The target is UPF0147 family protein from Methanobrevibacter sp., and the sequence used here may be one domain of it.

Target sequence: MSSQIDEVCEILDYIADNNTVPRNIREAAGDSSNLLKDEEQDQSIKISTVLGKLDEISNDPNIPVHARTLIWEVLSKLESI

The binding site lies mostly on helices. One stretch holds Ser3, Asp6, Glu7, Glu10, Ile11 and Tyr14; another holds His66, Thr69, Leu70 and Glu73. Thr20, in a loop, sits at the edge. The surface is therefore greasy in places and acidic in others.

The binder is a nanobody, numbered sequentially along its chain.

Starting binder: QVQLQESGGGLVQAGGSLRVSCAASGRTDNVLGTAWFRQAPGKEREFLAAMWVYGTTEYGDSVRGRFTISRDYAKNSVDLQLDGLRPEDTAVYYCAARDAFGDVSRVSNFDYWGQGTQVTVSS

Folding the sequences together gives this model.
């Protein structure tokens, strides 16, 4: 359970630090990772919030293929929790 | 198109160590994972270890604790440190790469392969 969230955060952090990815996508990934790591908030609320944000950016026409693939995997992993 | 080249194989005495390296070239921006397999004569290719581009690793049961996968950022390579080598570790060691998610232990899930590097462990 927690290892799934840990892997999601590793994927999101990789996106956030990848300079081949547009800034708006990098920021969304970084914000999502930070939210998931926030132990002060309810986990179902954090996951719901992140799912909505990432779903929105997955449709961005400027998103590179490799970033979209990573985001789809994050969405899949989060939905399985 | 991704090209993979292994290096670092050789002859080593039992109990010794080797480090094998996998360098990738070509269109590597879509590579999501890199894995090491080995094949001894007359046997099927055996999964050893994998590393996802974001750093998560997976290990085969037979080598857990003895082999360590890592990324060398200076060489842009994915390396496998082979410790505590035994004669039964003698094999050709193959690097493989993939551009999709899925079970890393299955040979059929990898689209790109190197030519292999021979590791021979003498008793």

In its modelled complex, the CDR2 loop covers the first stretch: Val53 packs on Tyr14, Tyr54 packs on Glu7, Glu10, Ile11 and Tyr14 and hydrogen-bonds to Glu7, and Thr56 packs on Glu7 and hydrogen-bonds to Glu10. In CDR3, Phe101 packs on Thr69, Leu70 and Glu73.

Every structure and every binding result below is computed; none has been measured.

## Design 1: positions 31 and 58

The mutations are valine 31 to isoleucine in CDR1 and glutamate 58 to aspartate in CDR2. Neither old residue has a steady contact with the target. What is the pair likely to do to binding?

It likely diminishes it, so the starting binder remains the current lead. The model settles on no reliable placement for the variant. With no contacts at either site to lose, the cause stays open.

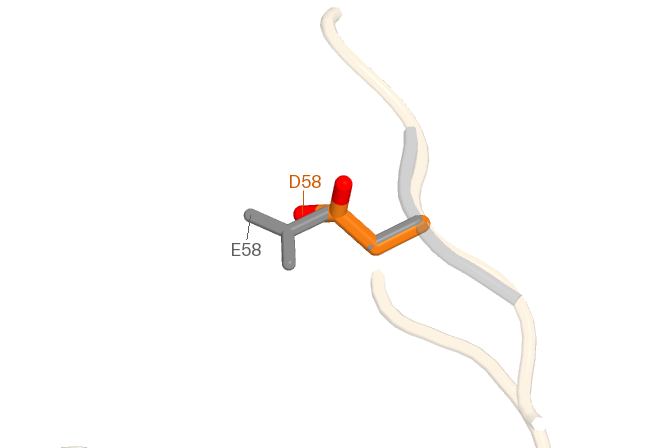
Glutamate 58 to aspartate, old side chain gray and new one orange, laid onto the earlier pose, with no target residue close enough to be drawn. Throughout, dashed lines are the polar contacts of just the one model drawn; a bond that most other predictions lack is treated as absent in the text.

## Design 2: positions 32, 56 and 101

Here leucine 32 becomes phenylalanine, threonine 56 asparagine and phenylalanine 101 tyrosine. Leu32, in CDR1, only grazes the target's Thr69 and Leu70; Thr56 and Phe101 make the contacts described above. How does this variant bind compared with the current lead?

It is predicted to bind more weakly, and the lead stands. No trustworthy pose emerges, so the new contacts are unknown. Three mutations came together, and none can be singled out.

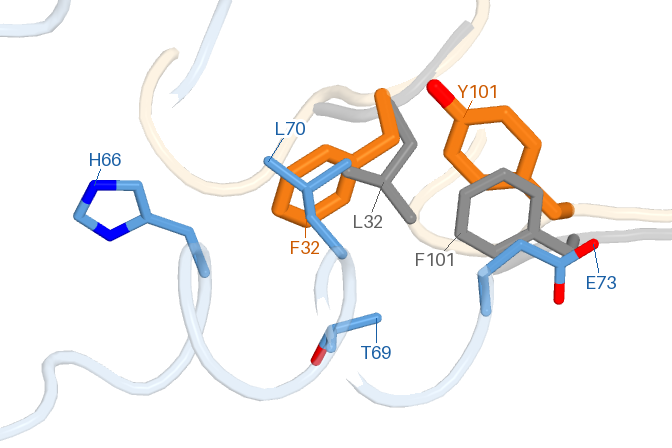
Leucine 32 to phenylalanine and phenylalanine 101 to tyrosine, laid onto the earlier pose near the target's His66, Thr69, Leu70 and Glu73.

## Design 3: positions 32 and 56

Leucine 32 changes to arginine and threonine 56 to glutamine. The old residues are the same: Leu32 brushing Thr69 and Leu70, Thr56 engaging Glu7 and Glu10. Does the pair improve, impair or maintain binding?

It likely impairs it, and the lead is unchanged. The variant's pose is unreliable. One possible reason is that a charged arginine suits the greasy Leu70 poorly, but glutamine 56 may share the blame.

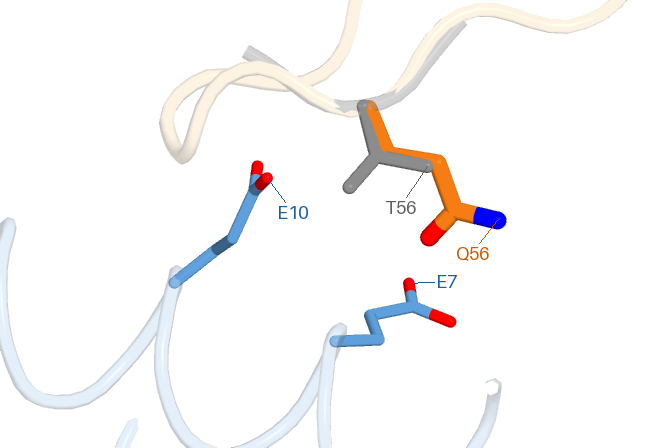
Threonine 56 to glutamine, laid onto the earlier pose beside the target's Glu7 and Glu10.

## Design 4: position 54

This design carries one mutation, tyrosine 54 to tryptophan, in the middle of CDR2. Tyr54 packs on Glu7, Glu10, Ile11 and Tyr14 and hydrogen-bonds to Glu7. Is the effect on interface affinity enhancing, neutral or detrimental?

Detrimental, by prediction, and the lead keeps its tyrosine. The model no longer places the binder with confidence. Tryptophan is also aromatic but bulkier, so it may fit poorly where tyrosine fits.

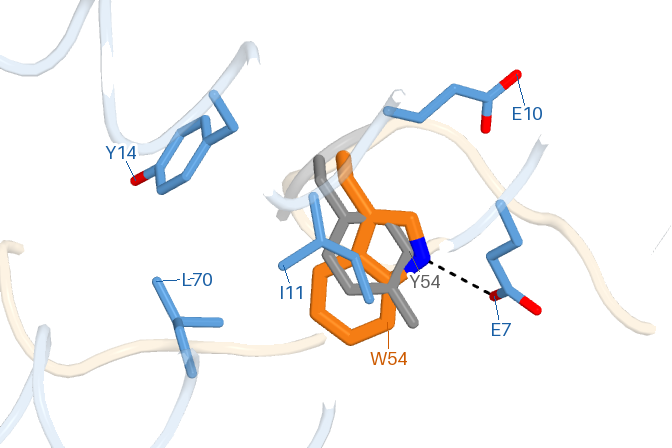
Tyrosine 54 to tryptophan, with the target's Glu7, Glu10, Ile11, Tyr14 and Leu70.

## Design 5: positions 30 and 56

Asparagine 30, in CDR1, becomes aspartate, and threonine 56 becomes arginine. Asn30 only skims the target's His66, while Thr56 packs on Glu7 and hydrogen-bonds to Glu10. What is the pair likely to do to binding?

It likely enhances it, by a wide margin, and this becomes the current lead. Arg56 still packs on Glu7 and now forms a salt bridge with Glu10; Asp30 touches His66 as lightly as before. Leu32 also packs more firmly on Thr69 and Leu70. Positive arginine facing acidic residues is a plausible reason, though the mutations were not tested apart.

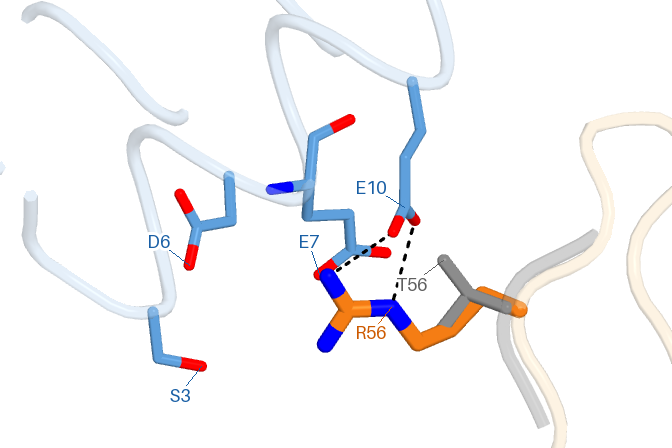
Threonine 56 to arginine, near the target's Ser3, Asp6, Glu7 and Glu10.

## Design 6: positions 56 and 101

Arginine 56 changes to tyrosine and phenylalanine 101 to tyrosine. Arg56 holds the salt bridge with Glu10 and packs on Glu7; Phe101 packs on Thr69, Leu70 and Glu73. How does this variant bind compared with the current lead?

It is predicted to bind far more weakly, so the lead stays. No dependable pose is found. Losing arginine's positive charge beside two glutamates probably hurts, but the change at 101 may contribute.

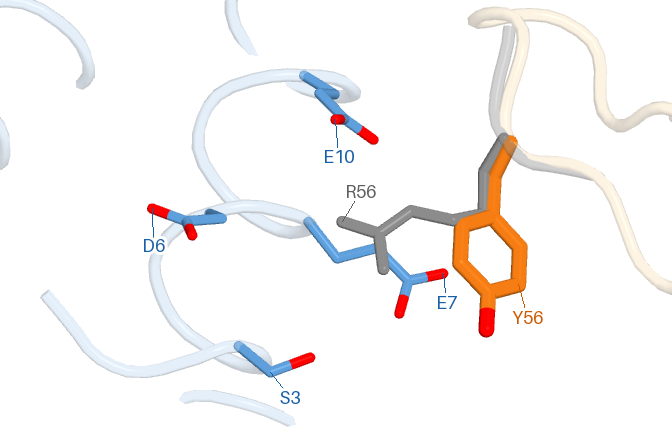
Arginine 56 to tyrosine, laid onto the earlier pose by the target's Ser3, Asp6, Glu7 and Glu10.

## Design 7: positions 54, 56 and 101

Tyrosine 54 becomes arginine, arginine 56 leucine and phenylalanine 101 isoleucine. Together the old residues supply Tyr54's packing and hydrogen bond, Arg56's salt bridge and Phe101's packing. Does the trio improve, impair or maintain binding?

It likely impairs it severely, and the lead is kept. The modelled pose cannot be relied on. Leucine cannot replace arginine's charge, a likely part of the loss, but the three effects cannot be separated.

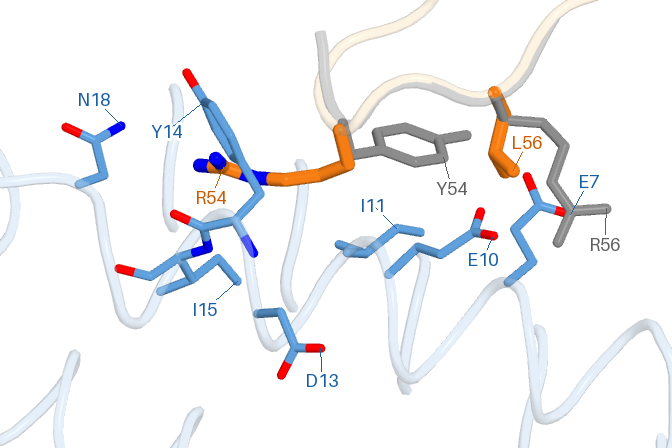
Tyrosine 54 to arginine and arginine 56 to leucine, laid onto the earlier pose around the target's Glu7, Glu10, Ile11 and Tyr14.

## Design 8: positions 54 and 101

The mutations are tyrosine 54 to glutamine and phenylalanine 101 to arginine. Both old residues are aromatic: Tyr54 lies against Glu7, Glu10, Ile11 and Tyr14, and Phe101 against Thr69, Leu70 and Glu73. Is the effect on affinity enhancing, neutral or detrimental?

Strongly detrimental, the model suggests, and the lead holds. The binder has no firm placement. Two aromatic surfaces give way to polar chains, which probably costs packing, though either swap could dominate.

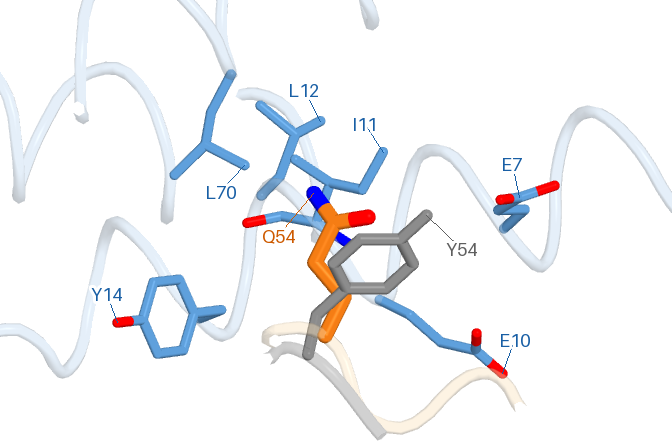
Tyrosine 54 to glutamine, laid onto the earlier pose near the target's Glu7, Glu10, Ile11 and Tyr14.

## Design 9: position 101

Phenylalanine 101 alone changes to leucine. The phenylalanine packs on Thr69, Leu70 and Glu73. What is this likely to do to binding?

It likely diminishes it greatly, and phenylalanine stays in the lead. Leu101 still packs on Thr69 and Glu73 but not Leu70, which Tyr54 now packs on instead. These modest shifts don't explain so large a predicted drop.

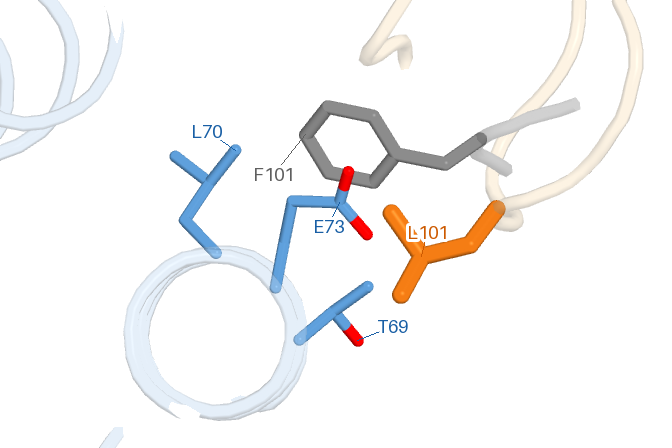
Phenylalanine 101 to leucine, with the target's Thr69, Leu70 and Glu73.

## Design 10: positions 30 and 101

Aspartate 30 becomes serine and phenylalanine 101 tryptophan. Asp30 just skims His66, whereas Phe101 packs on Thr69, Leu70 and Glu73. How does this variant bind compared with the current lead?

It is expected to bind much more weakly, so the lead does not change. The pose is uncertain. Tryptophan's extra bulk may be hard to accommodate, but serine 30 arrived with it.

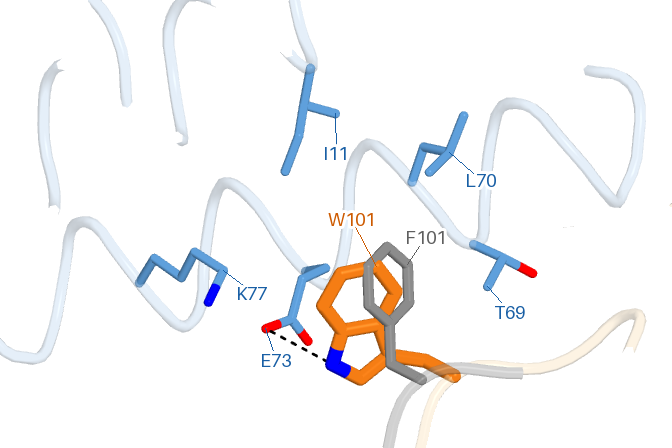
Phenylalanine 101 to tryptophan, with the target's Ile11, Thr69, Leu70, Glu73 and Lys77.

## Design 11: positions 32 and 54

Leucine 32 changes to glycine and tyrosine 54 to phenylalanine. Leu32 packs on Thr69 and Leu70; Tyr54 packs along the first helical stretch and hydrogen-bonds to Glu7. Does the pair improve, impair or maintain binding?

It likely impairs it badly, and the lead remains. No convincing pose results. Glycine has no side chain to pack, and phenylalanine lacks tyrosine's hydroxyl; either loss could matter.

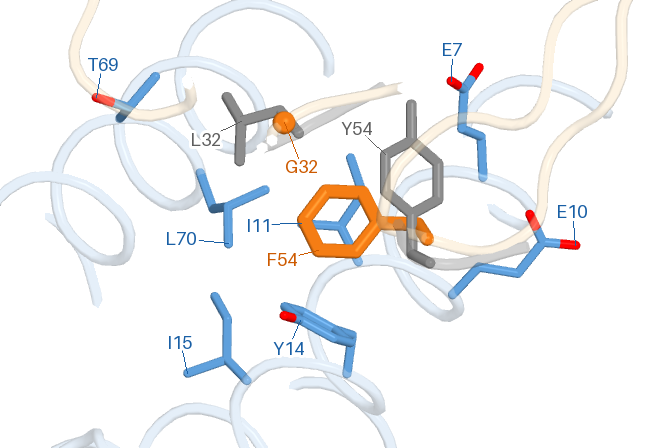
Leucine 32 to glycine and tyrosine 54 to phenylalanine, laid onto the earlier pose near the target's Glu7, Glu10, Tyr14, Thr69 and Leu70.

## Design 12: position 29

A single CDR1 mutation takes aspartate 29 to glutamate. Asp29 makes only slight contact with the target's Thr20 and His66. Is the effect on affinity enhancing, neutral or detrimental?

Enhancing, by prediction, and this design becomes the current lead. Glu29 packs properly on both Thr20 and His66. It keeps the negative charge on a longer side chain, and the extra reach is the likely reason.

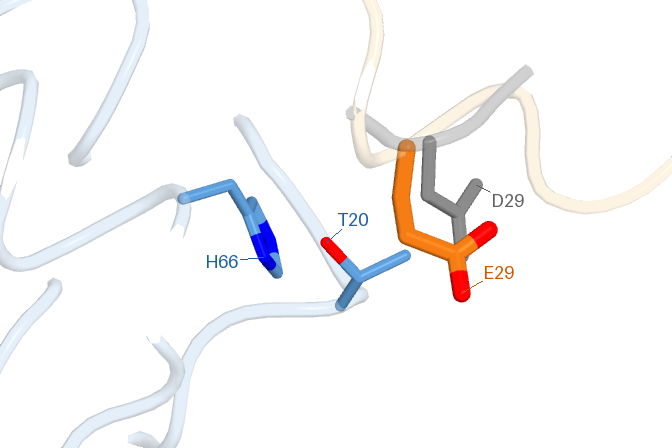
Aspartate 29 to glutamate, beside the target's Thr20 and His66.

## Design 13: position 99

Aspartate 99, in CDR3, becomes glutamate. The aspartate makes only a faint contact with Thr69. What is this likely to do to binding?

Likely nothing much, so the lead is retained. Glu99 touches Thr69 just as faintly. The charge is the same, and the added length appears to find no new partner.

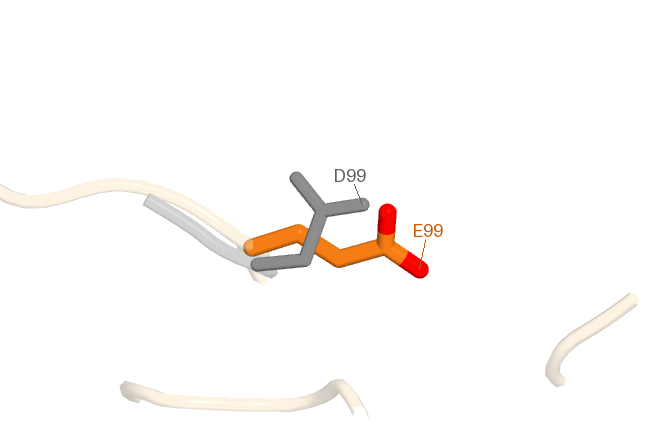
Aspartate 99 to glutamate, with no target residue close enough to be drawn.

## Design 14: positions 32 and 53

Leucine 32 becomes asparagine and valine 53 serine. Leu32 packs on Thr69 and Leu70, and Val53 on Tyr14. How does this variant bind compared with the current lead?

It is modelled as binding far more weakly, and the lead stays put. Its pose is not dependable. Both swaps replace a greasy side chain with a polar one, which probably weakens packing, but their shares are unknown.

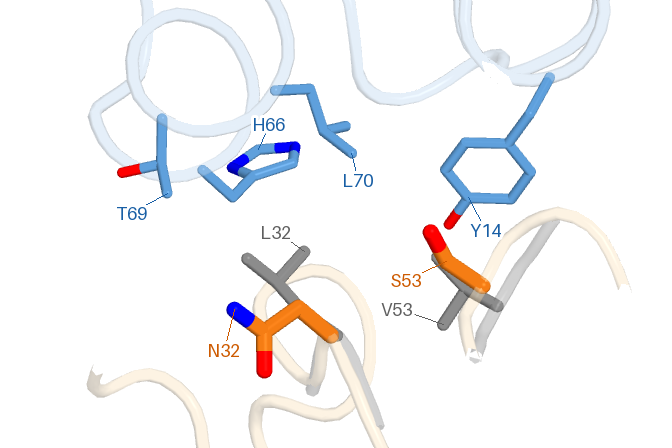
Leucine 32 to asparagine and valine 53 to serine, laid onto the earlier pose near the target's Tyr14, His66, Thr69 and Leu70.

## Design 15: positions 29 and 53

Glutamate 29 changes to leucine and valine 53 to glutamate. Glu29 packs on Thr20 and His66; Val53 packs on Tyr14. Does the pair improve, impair or maintain binding?

It likely impairs it heavily, and the lead survives. The model offers no settled pose. A negative charge at 53 is a poor match for a packing contact with Tyr14, though losing Glu29 may count too.

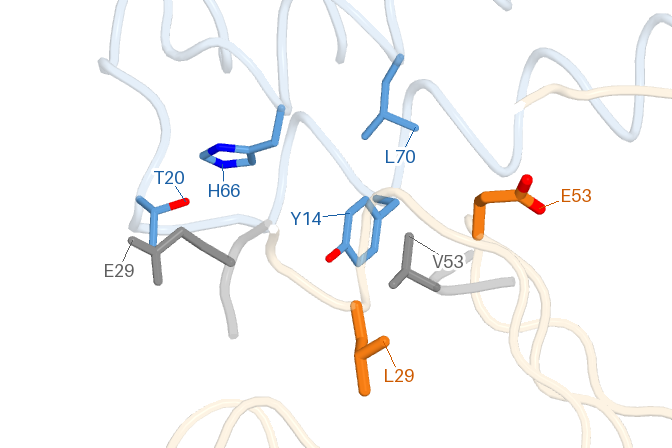
Glutamate 29 to leucine and valine 53 to glutamate, with the target's Tyr14, Thr20, His66 and Leu70.

## Design 16: positions 53, 101 and 106

Valine 53 becomes alanine, phenylalanine 101 methionine and arginine 106, in CDR3, aspartate. Val53 packs on Tyr14, Phe101 on Thr69, Leu70 and Glu73, and Arg106 has no steady target contact. Is the effect on affinity enhancing, neutral or detrimental?

Enhancing, the prediction says, and all three mutations enter the current lead. Ala53 still packs on Tyr14, Met101 packs only on Glu73, and Asp106 touches nothing steadily. Arg56 now bridges Glu7 as well as Glu10. That added charge pairing may explain the gain, but no single mutation can claim it.

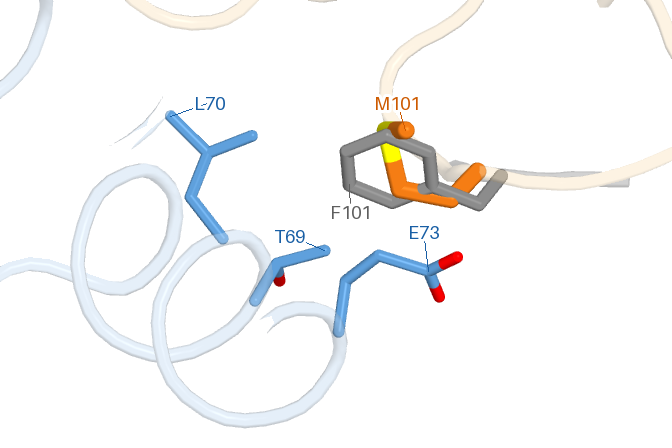
Phenylalanine 101 to methionine, near the target's Thr69, Leu70 and Glu73.

## Design 17: position 101

Methionine 101 alone changes to serine. The methionine packs on Glu73. What is this likely to do to binding?

It likely diminishes it sharply, and methionine is kept. The variant has no reliable pose. Serine is short and polar, so it probably cannot supply the same packing.

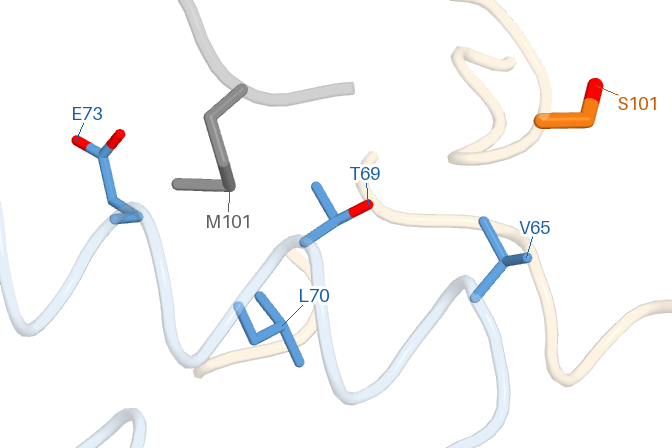
Methionine 101 to serine, laid onto the earlier pose by the target's Val65, Thr69, Leu70 and Glu73.

## What this target wants from a binder

The best design overall is the one from design 16, predicted to bind far better than the starting binder.

Final binder: QVQLQESGGGLVQAGGSLRVSCAASGRTEDVLGTAWFRQAPGKEREFLAAMWAYGRTEYGDSVRGRFTISRDYAKNSVDLQLDGLRPEDTAVYYCAARDAMGDVSDVSNFDYWGQGTQVTVSS

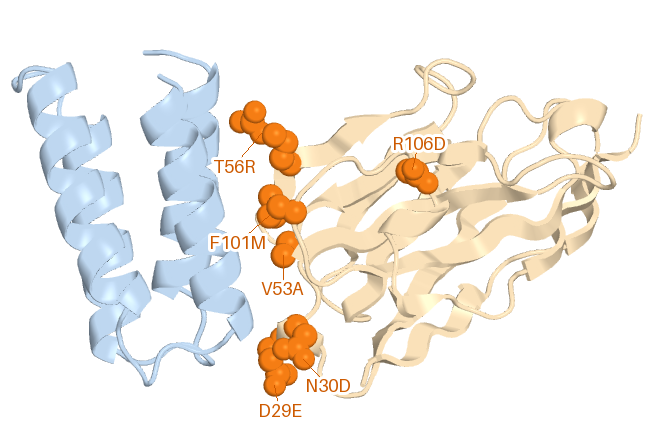
The whole final complex, target pale blue and binder pale orange, with the side chains that differ from the start as orange spheres.

The predictions favor a positive side chain at 56, facing Glu7 and Glu10. Arginine is in every improved lead from design 5 on, while tyrosine and leucine there came with large losses, always alongside other mutations.

Position 54 favors tyrosine. Tryptophan alone is predicted to weaken binding, and arginine, glutamine and phenylalanine appeared only in losing combinations. Position 32 favors leucine against Thr69 and Leu70; every replacement lost, though never tested alone.

At 29, glutamate is favored over aspartate for reaching Thr20 and His66. At 53, a small nonpolar residue, valine or alanine, suits Tyr14; serine and glutamate are best avoided, with the caution that both had partners.

Position 101 is sensitive and harder to read. Phenylalanine and methionine both appear in strong leads, yet leucine and serine alone are predicted to cost a great deal. Methionine's merit was never isolated, so treat it as part of its set. Changes away from firm contacts, as at 99, may simply do little, but design 1 warns that this is not guaranteed.